# Reading a minibinder's interface with an aldolase, substitution by substitution

A phenylalanine, flanked by a proline and a tyrosine, sits in a loop of 2,4-dihydroxyhept-2-ene-1,7-dioic acid aldolase from the Patescibacteria group. That loop and the strands near it were the target site for a 93-residue minibinder.

The target sequence, which may be one domain of the enzyme: MIKKDFDGWNEKKKNLHGSPSKPFYHEREIWWCSLGVNIGFEQDGTGKNFDRPVVIVRGFNKDVFFAVALIGKKKIGKYYFNVGKVEEKEASAVLSQARLIDAKRLVRKIGVLDESVFSDLKKALNKALFGEK

The starting binder: MKYKLEIEAITEEVFENGMGKEAEDVLKFYKEKELKSKEEILEAIKEAYKEIEKVEKEIGEKLIVQVSIFKEKKQKPFEFKLKDLLENVKEFL

Backbone model:
């Protein structure tokens, strides 16, 4: 029922996979990231570039990191964390959609979260992933 | 016409085993400049090469260098060992 451009994403995915380019990335950075289109409620990128901002939460090596996607609005709920403004728009991290990402998906660095905001984001993410008391 | 240039350098050890920590903890060199032409970009990279070479000698470790060029919200990162930086970067300008 929900229409997604799976074929268009498949072509971009093949191009990304073959690309030699992997930018340096660092924890706390905000990046446009090629999330593609995914199954059901899994977080998608938007538009014909299939991208969405993400916050890098934990880097494992030059290849892969753990990140959380942002949506361009202030959303309230136990699986959302407002990170403040990103490119002049209120943004919320979708804590339930955090995932492993290969650095080949990174498009462009947008900025860096404030250190105290990032610390609070990590606490909220930990509670969302492993249970609230 | 505006360009933004970012140049980052980290140790080979960090590149292989510690990439993804916060920038403040791993960067051995960082430079950011707004520039108006590809010629100015090349000159800034040549200047950075000398600065990074000095850092390598001071810390006694080899550095991996990334040069990122931003034009109209597009970023094109290039990764080189320092010795290869100047020879290879012209191909990406």

All structures and effects on binding described here came from computer prediction, not measurement.

In the starting model, the phenylalanine, target F24, met side chains from the binder's strands, its first helix and the loop after that helix. The same binder loop ran alongside target H26, E27 and R28, while binder strand 4 reached target P23, W31, R108 and K109. A script chose the substitutions, and each mutant was compared with the parent sequence, meaning the best design up to that point.

## F15L+M19Q

Binder F15, in the first helix, lay against target F24 and K62. Binder M19, in the following loop, touched those residues as well as Y25 and N61. In the F15L+M19Q variant, the predicted interaction with the target was weakened. No reliable complex emerged. A smaller side chain at 15 and a polar one at 19 may have covered F24 less well, though their effects could not be separated.

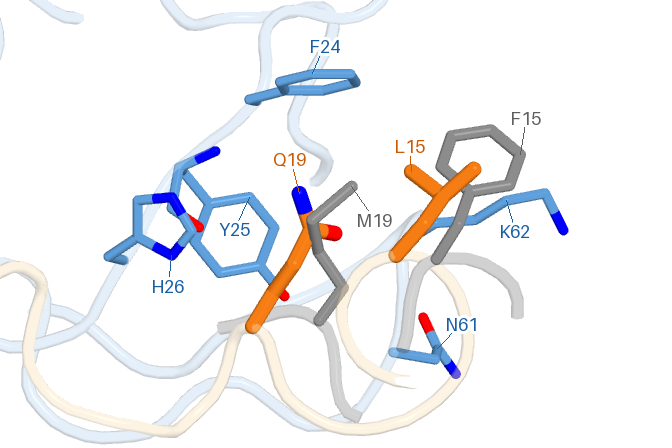
F15L+M19Q near target F24, Y25, N61 and K62, with old side chains in gray, new ones in orange and target residues in blue. Here and below, any dashes link polar atoms that lie close in one sampled model; the text goes by what most predictions agree on, which may be fewer bonds.

## F15A

This mutant changed only binder F15, trading the ring that met target F24 and K62 for a methyl group. The prediction marked F15A as a probable worse binder. Its placement on the target was uncertain, and alanine was presumably too short to fill the space beside F24.

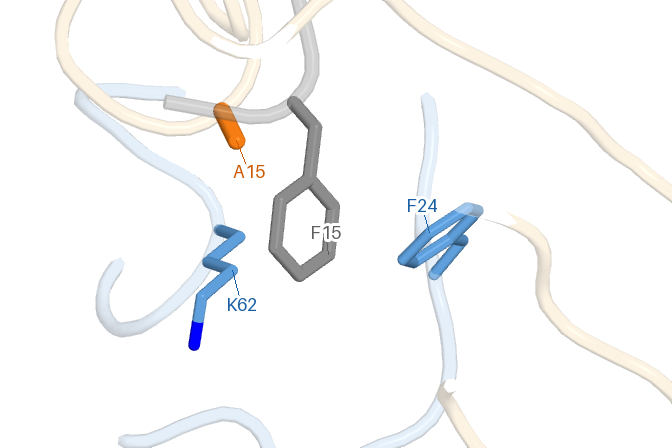
F15A beside target F24 and K62.

## E79K

Binder E79, on strand 4, rested against target F24, and lysine reversed its charge. Our model suggested that E79K hindered recognition of the target. It gave no dependable pose to inspect, but the new positive charge may have been unwelcome near target K22.

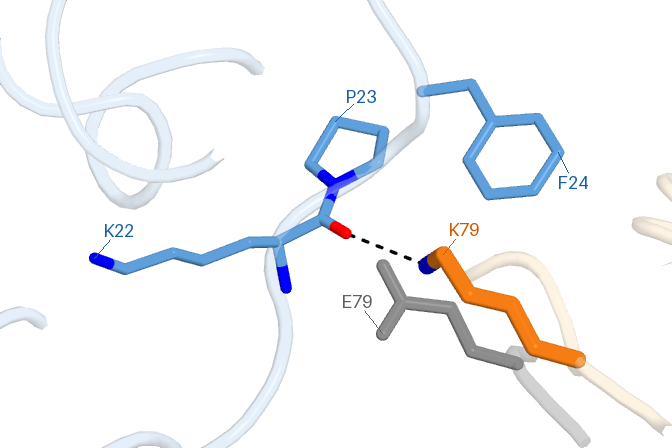
E79K with target K22, P23 and F24.

## P77Y

Binder P77, also on strand 4, touched target P23. The binder carrying P77Y was predicted to outperform the parent sequence. Tyrosine kept the P23 contact, added packing against target K22 and hydrogen-bonded to the backbone of S21, while binder F70 picked up target K109. A broad ring with a polar tip seemed well suited to this stretch of loop. P77Y was carried forward.

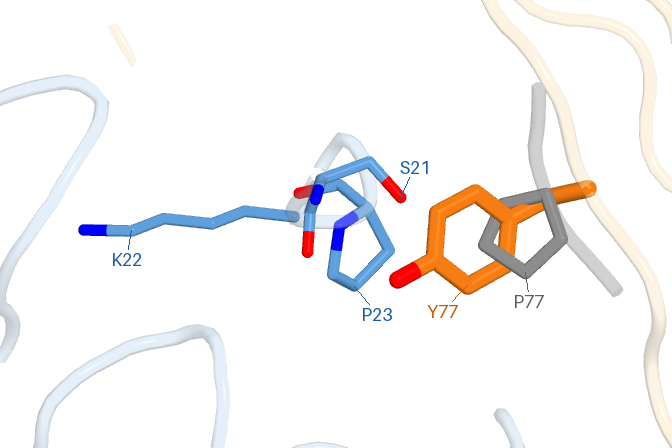
P77Y alongside target S21, K22 and P23.

## E24L

In the binder loop, E24 formed a salt bridge with target R28. With E24L, the computed interaction was greatly weakened. The model could no longer place the binder with confidence. Leucine cannot pair with arginine's charge, so the missing salt bridge was the likely cause.

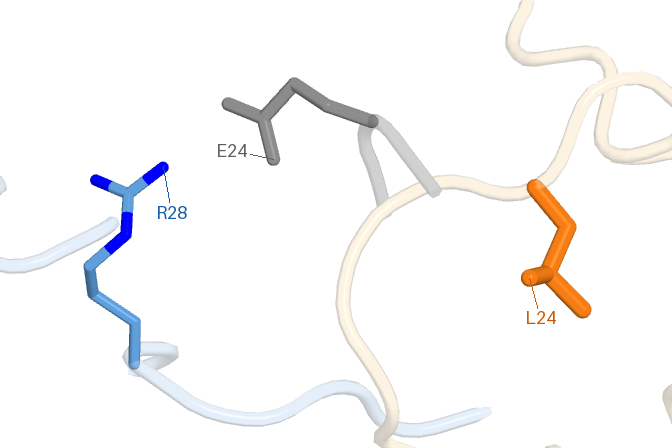
E24L near target R28, with the mutant laid onto the parent's pose.

## G20L+Q75K

Binder G20 made backbone-to-backbone hydrogen bonds with target Y25 and E27. Binder Q75, on strand 4, lay against target W31 and R108 and hydrogen-bonded to the backbone of K109. G20L+Q75K came out of the prediction as probably a much worse binder, with no trustworthy pose. Leucine may have crowded the closely paired backbones, or lysine may have been repelled by R108 and K109.

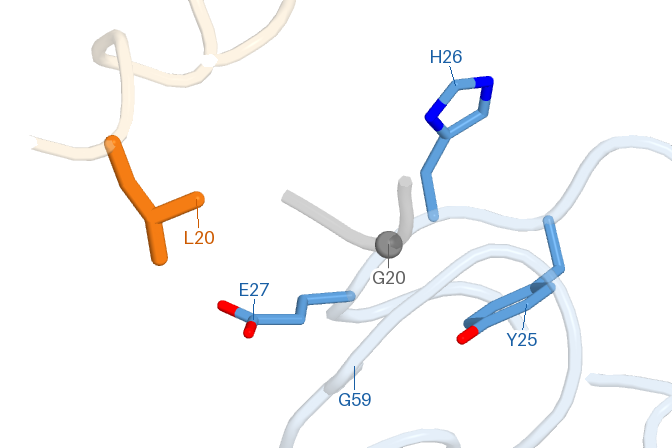
G20L among target Y25, H26, E27 and G59, with the mutant laid onto the parent's pose.

## Q66G

Binder Q66, on strand 3, touched target P23 and F24 and hydrogen-bonded to the F24 backbone. The model indicated that Q66G severely hindered recognition. No convincing complex formed. Glycine offered neither the packing nor the side-chain hydrogen bond, and its flexibility may also have loosened the strand.

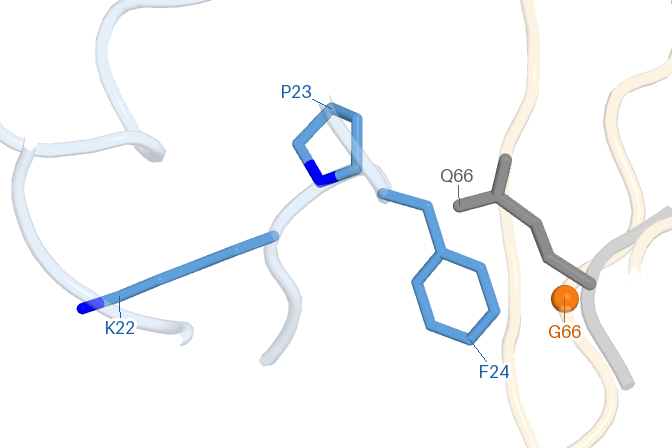
Q66G next to target K22, P23 and F24.

## E8K+E22F

Binder E8, on strand 1, touched target F24, hydrogen-bonded to H26 and paired with K109, although it sat near the acidic E29. Binder E22, in the loop, lay against target E27 and paired with R28, close to the like charge of E115. The design with E8K+E22F was predicted to fall far short of the parent sequence. Its pose was unresolved. Both substitutions removed a salt bridge partner, and either could have been responsible.

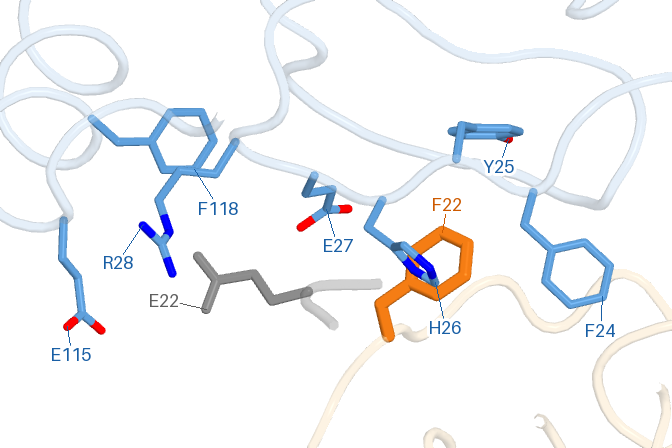
E22F near target E27, R28, E115 and F118, with the mutant laid onto the parent's pose.

## E22I

Here binder E22 alone was replaced, changing the side chain that sat among target E27, R28 and E115. In the E22I variant, the modelled interaction was much weaker. Again there was no reliable pose. A branched hydrocarbon probably had little to offer such a highly charged patch.

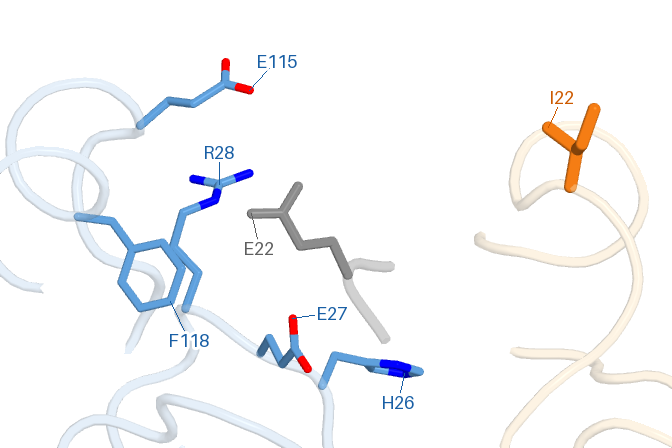
E22I near target E27, R28 and E115, with the mutant laid onto the parent's pose.

## Y77R

Binder Y77 covered target K22 and P23 and hydrogen-bonded to the S21 backbone. The prediction labelled Y77R a likely worse binder. Arginine still touched P23, and its backbone bonded to S21, but the packing on K22 disappeared. Binder Q66 gained a bond to the K22 backbone, while binder E6 lost target K109 and F70 lost R108. An aromatic ring apparently suited this spot better than a flexible cation did.

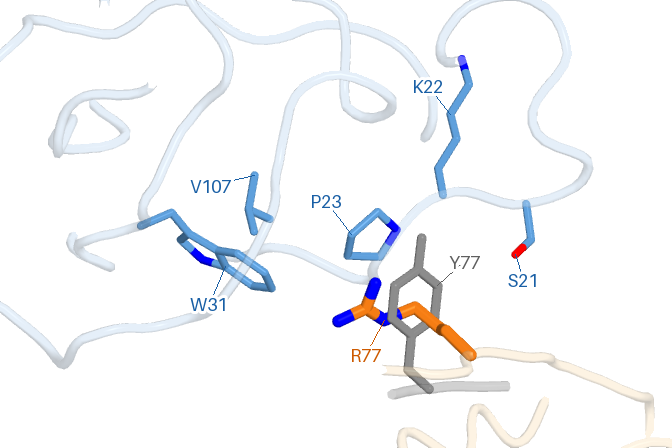
Y77R with target S21, K22, P23, W31 and V107.

## M19L+E22R

Binder M19 touched target F24, Y25, N61 and K62, while binder E22 paired with target R28 and sat near E115. Our model suggested that M19L+E22R enhanced recognition of the target. Leucine kept F24, Y25 and K62 but let go of N61. Arginine still lay against E27 and gave up R28 for a salt bridge with E115. Turning repulsion into attraction was a plausible source of the gain, though neither substitution was tried alone. Both joined the parent sequence.

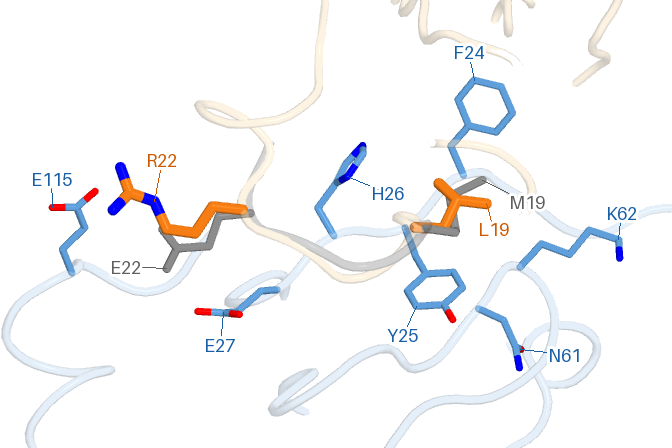
M19L+E22R among target F24, Y25, E27, N61, K62 and E115.

## Q75M

Binder Q75 packed against target W31 and R108 and offered a hydrogen bond to the K109 backbone. The binder bearing Q75M was expected to bind far less well than the parent sequence. It found no dependable position on the target. Methionine is similar in size to glutamine but lacks the amide, which pointed to that hydrogen bond as an important anchor.

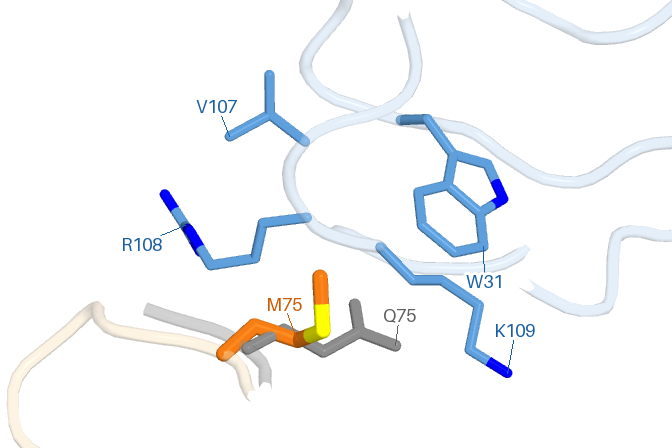
Q75M near target W31, R108 and K109, with the mutant laid onto the parent's pose.

## E79I

Binder E79 still rested against target F24, and this time the replacement was uncharged. In the E79I variant, the predicted interaction was strengthened. Isoleucine touched the same residue, so the gain probably came from a better match to its neighbour. An aromatic ring generally prefers a hydrocarbon to a glutamate or lysine, and β-branched residues favor strands. E79I was kept.

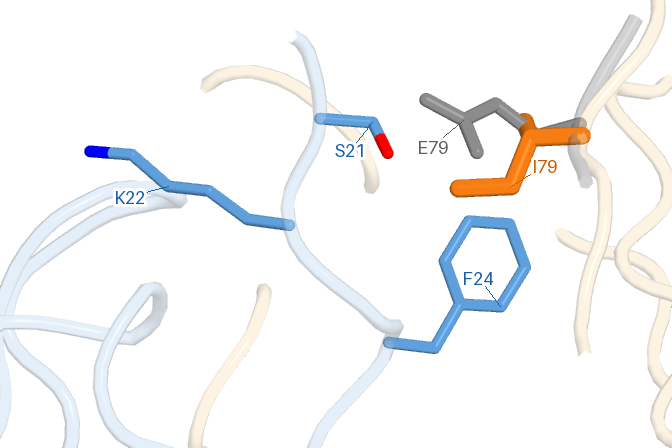
E79I with target S21, K22 and F24.

## K21N

Binder K21, in the loop, hydrogen-bonded backbone to backbone with target E27. By the model's reckoning, K21N was probably a much worse binder. Asparagine preserved that bond, although binder L19 lost touch with target Y25. So small a change in contacts did not explain the size of the drop.

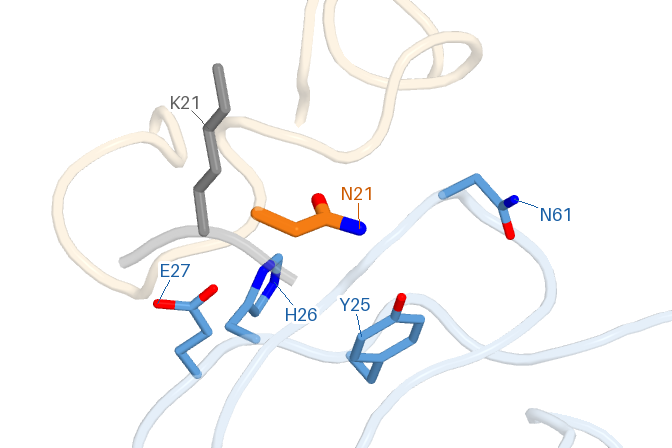
K21N near target Y25, H26, E27 and N61.

## L19N+E24H

Binder L19 lay against target F24, Y25 and K62. Binder E24 paired with target R28, near the like-charged E115. The model indicated that L19N+E24H strongly hindered recognition. Asparagine only grazed target F60, and histidine found no lasting partner. Binder G20 and K21 lost their backbone bonds to target E27, and binder E16 lost its salt bridge with K62. The loop seemed to have come away, through either substitution or both.

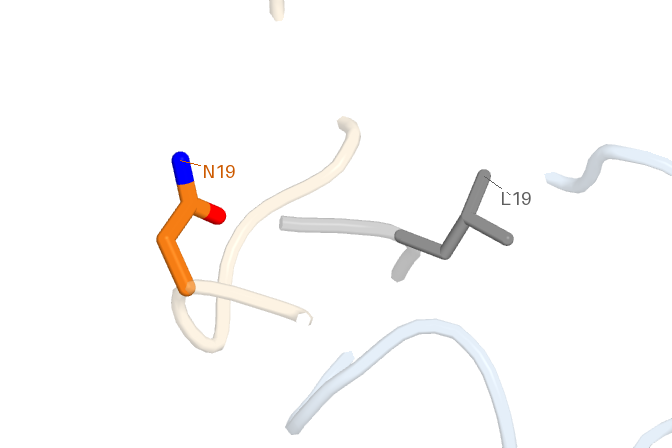
L19N, with the parent laid onto the new pose and no target residue close enough to draw.

## E24Y

This mutant altered only binder E24, the partner of target R28. The design carrying E24Y was predicted to underperform the parent sequence by a wide margin. Tyrosine made no stable contact. Binder E8 gained packing on target H26 but lost K109, L19 lost Y25, and K21 lost its backbone bond to E27. With the leucine and histidine mutants, this suggested that an acid at binder position 24 helped hold the loop in place.

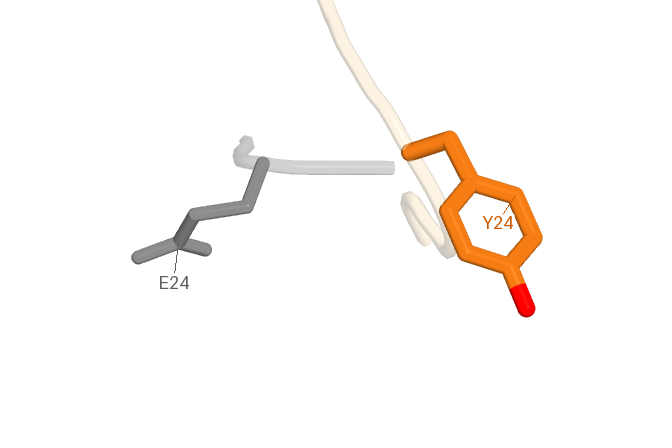
E24Y, with the parent laid onto the new pose and no target residue near enough to appear.

## K74E

Binder K74, on strand 4, only brushed target R108. In the K74E variant, the computed interaction was about the same. Glutamate brushed R108 just as lightly, so the position was probably too peripheral for its charge to matter. The parent sequence kept K74.

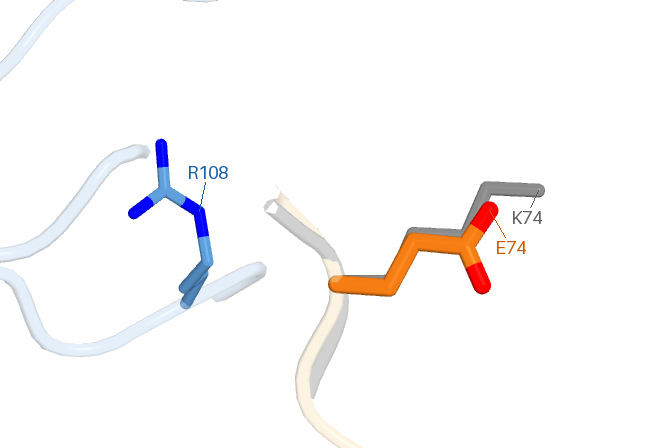
K74E near target R108.

## G20T+R22K

Binder G20 paired with the backbone of target Y25 and E27, and binder R22 lay against E27 while forming a salt bridge with E115. The prediction marked G20T+R22K as probably a far worse binder. Threonine packed against Y25 without the backbone bonds, and lysine merely skimmed H26 and E27. Binder V26 gained target H26, but L19 lost F24, Y25 and K62. A side chain at 20 may have displaced the loop, though lysine's missing link to E115 could also have contributed.

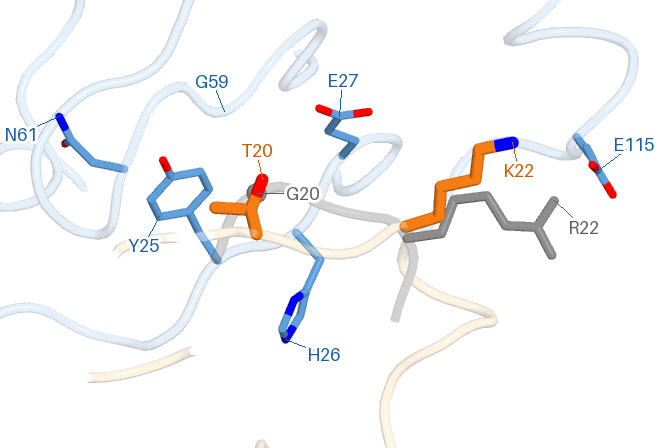
G20T+R22K among target Y25, H26, E27 and E115.

## R22N

Here only binder R22 changed, the residue touching target E27 and paired with E115. Our model suggested that R22N hindered recognition of the target. Asparagine held no consistent contact. Short and neutral, it presumably could not replace arginine's reach toward E115.

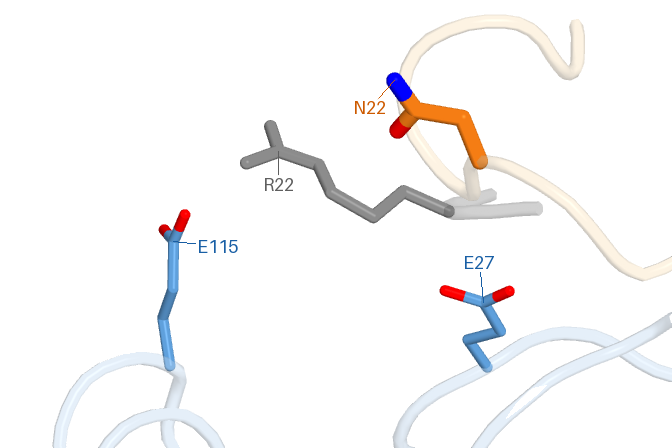
R22N with target E27 and E115.

## What this target wants from a binder

The best design carried M19L+E22R+P77Y+E79I. It was predicted to bind far better than the starting binder, with a confidently modelled interface.

Its sequence: MKYKLEIEAITEEVFENGLGKRAEDVLKFYKEKELKSKEEILEAIKEAYKEIEKVEKEIGEKLIVQVSIFKEKKQKYFIFKLKDLLENVKEFL

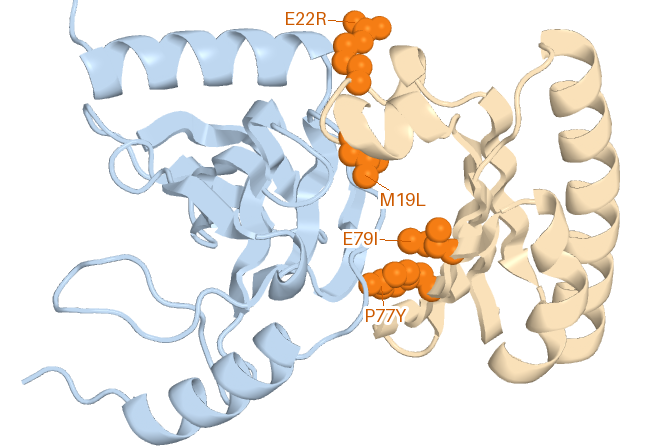
The final complex, with the target in pale blue, the binder in pale orange and side chains that differ from the start as orange spheres.

The predictions favored a largely nonpolar surround for target F24, built from binder F15, L19 and I79 together with the untested I10 and I64. Next to it, they favored tyrosine at binder position 77, where a ring could cover target K22 and P23 and still hydrogen-bond to S21.

They also favored polar side chains facing the target's backbone, with binder Q66 bonding to F24 and Q75 to K109. In the binder loop, the preferred arrangement was glycine at 20 for close backbone pairing, lysine at 21, arginine at 22 for target E115 and glutamate at 24 for target R28. Binder E6 and E8 paired with target K109, and E16 with K62, although none was tested alone.

The changes to avoid, by these predictions, were stripping the side chain from binder position 15 or 66, putting a charge at 79, replacing the amide at 75, and placing hydrophobic residues at 22 or 24. Side chains at 20 also looked risky, though they were only tried alongside other substitutions. Position 74, at the rim, was the one place where a change made no appreciable predicted difference.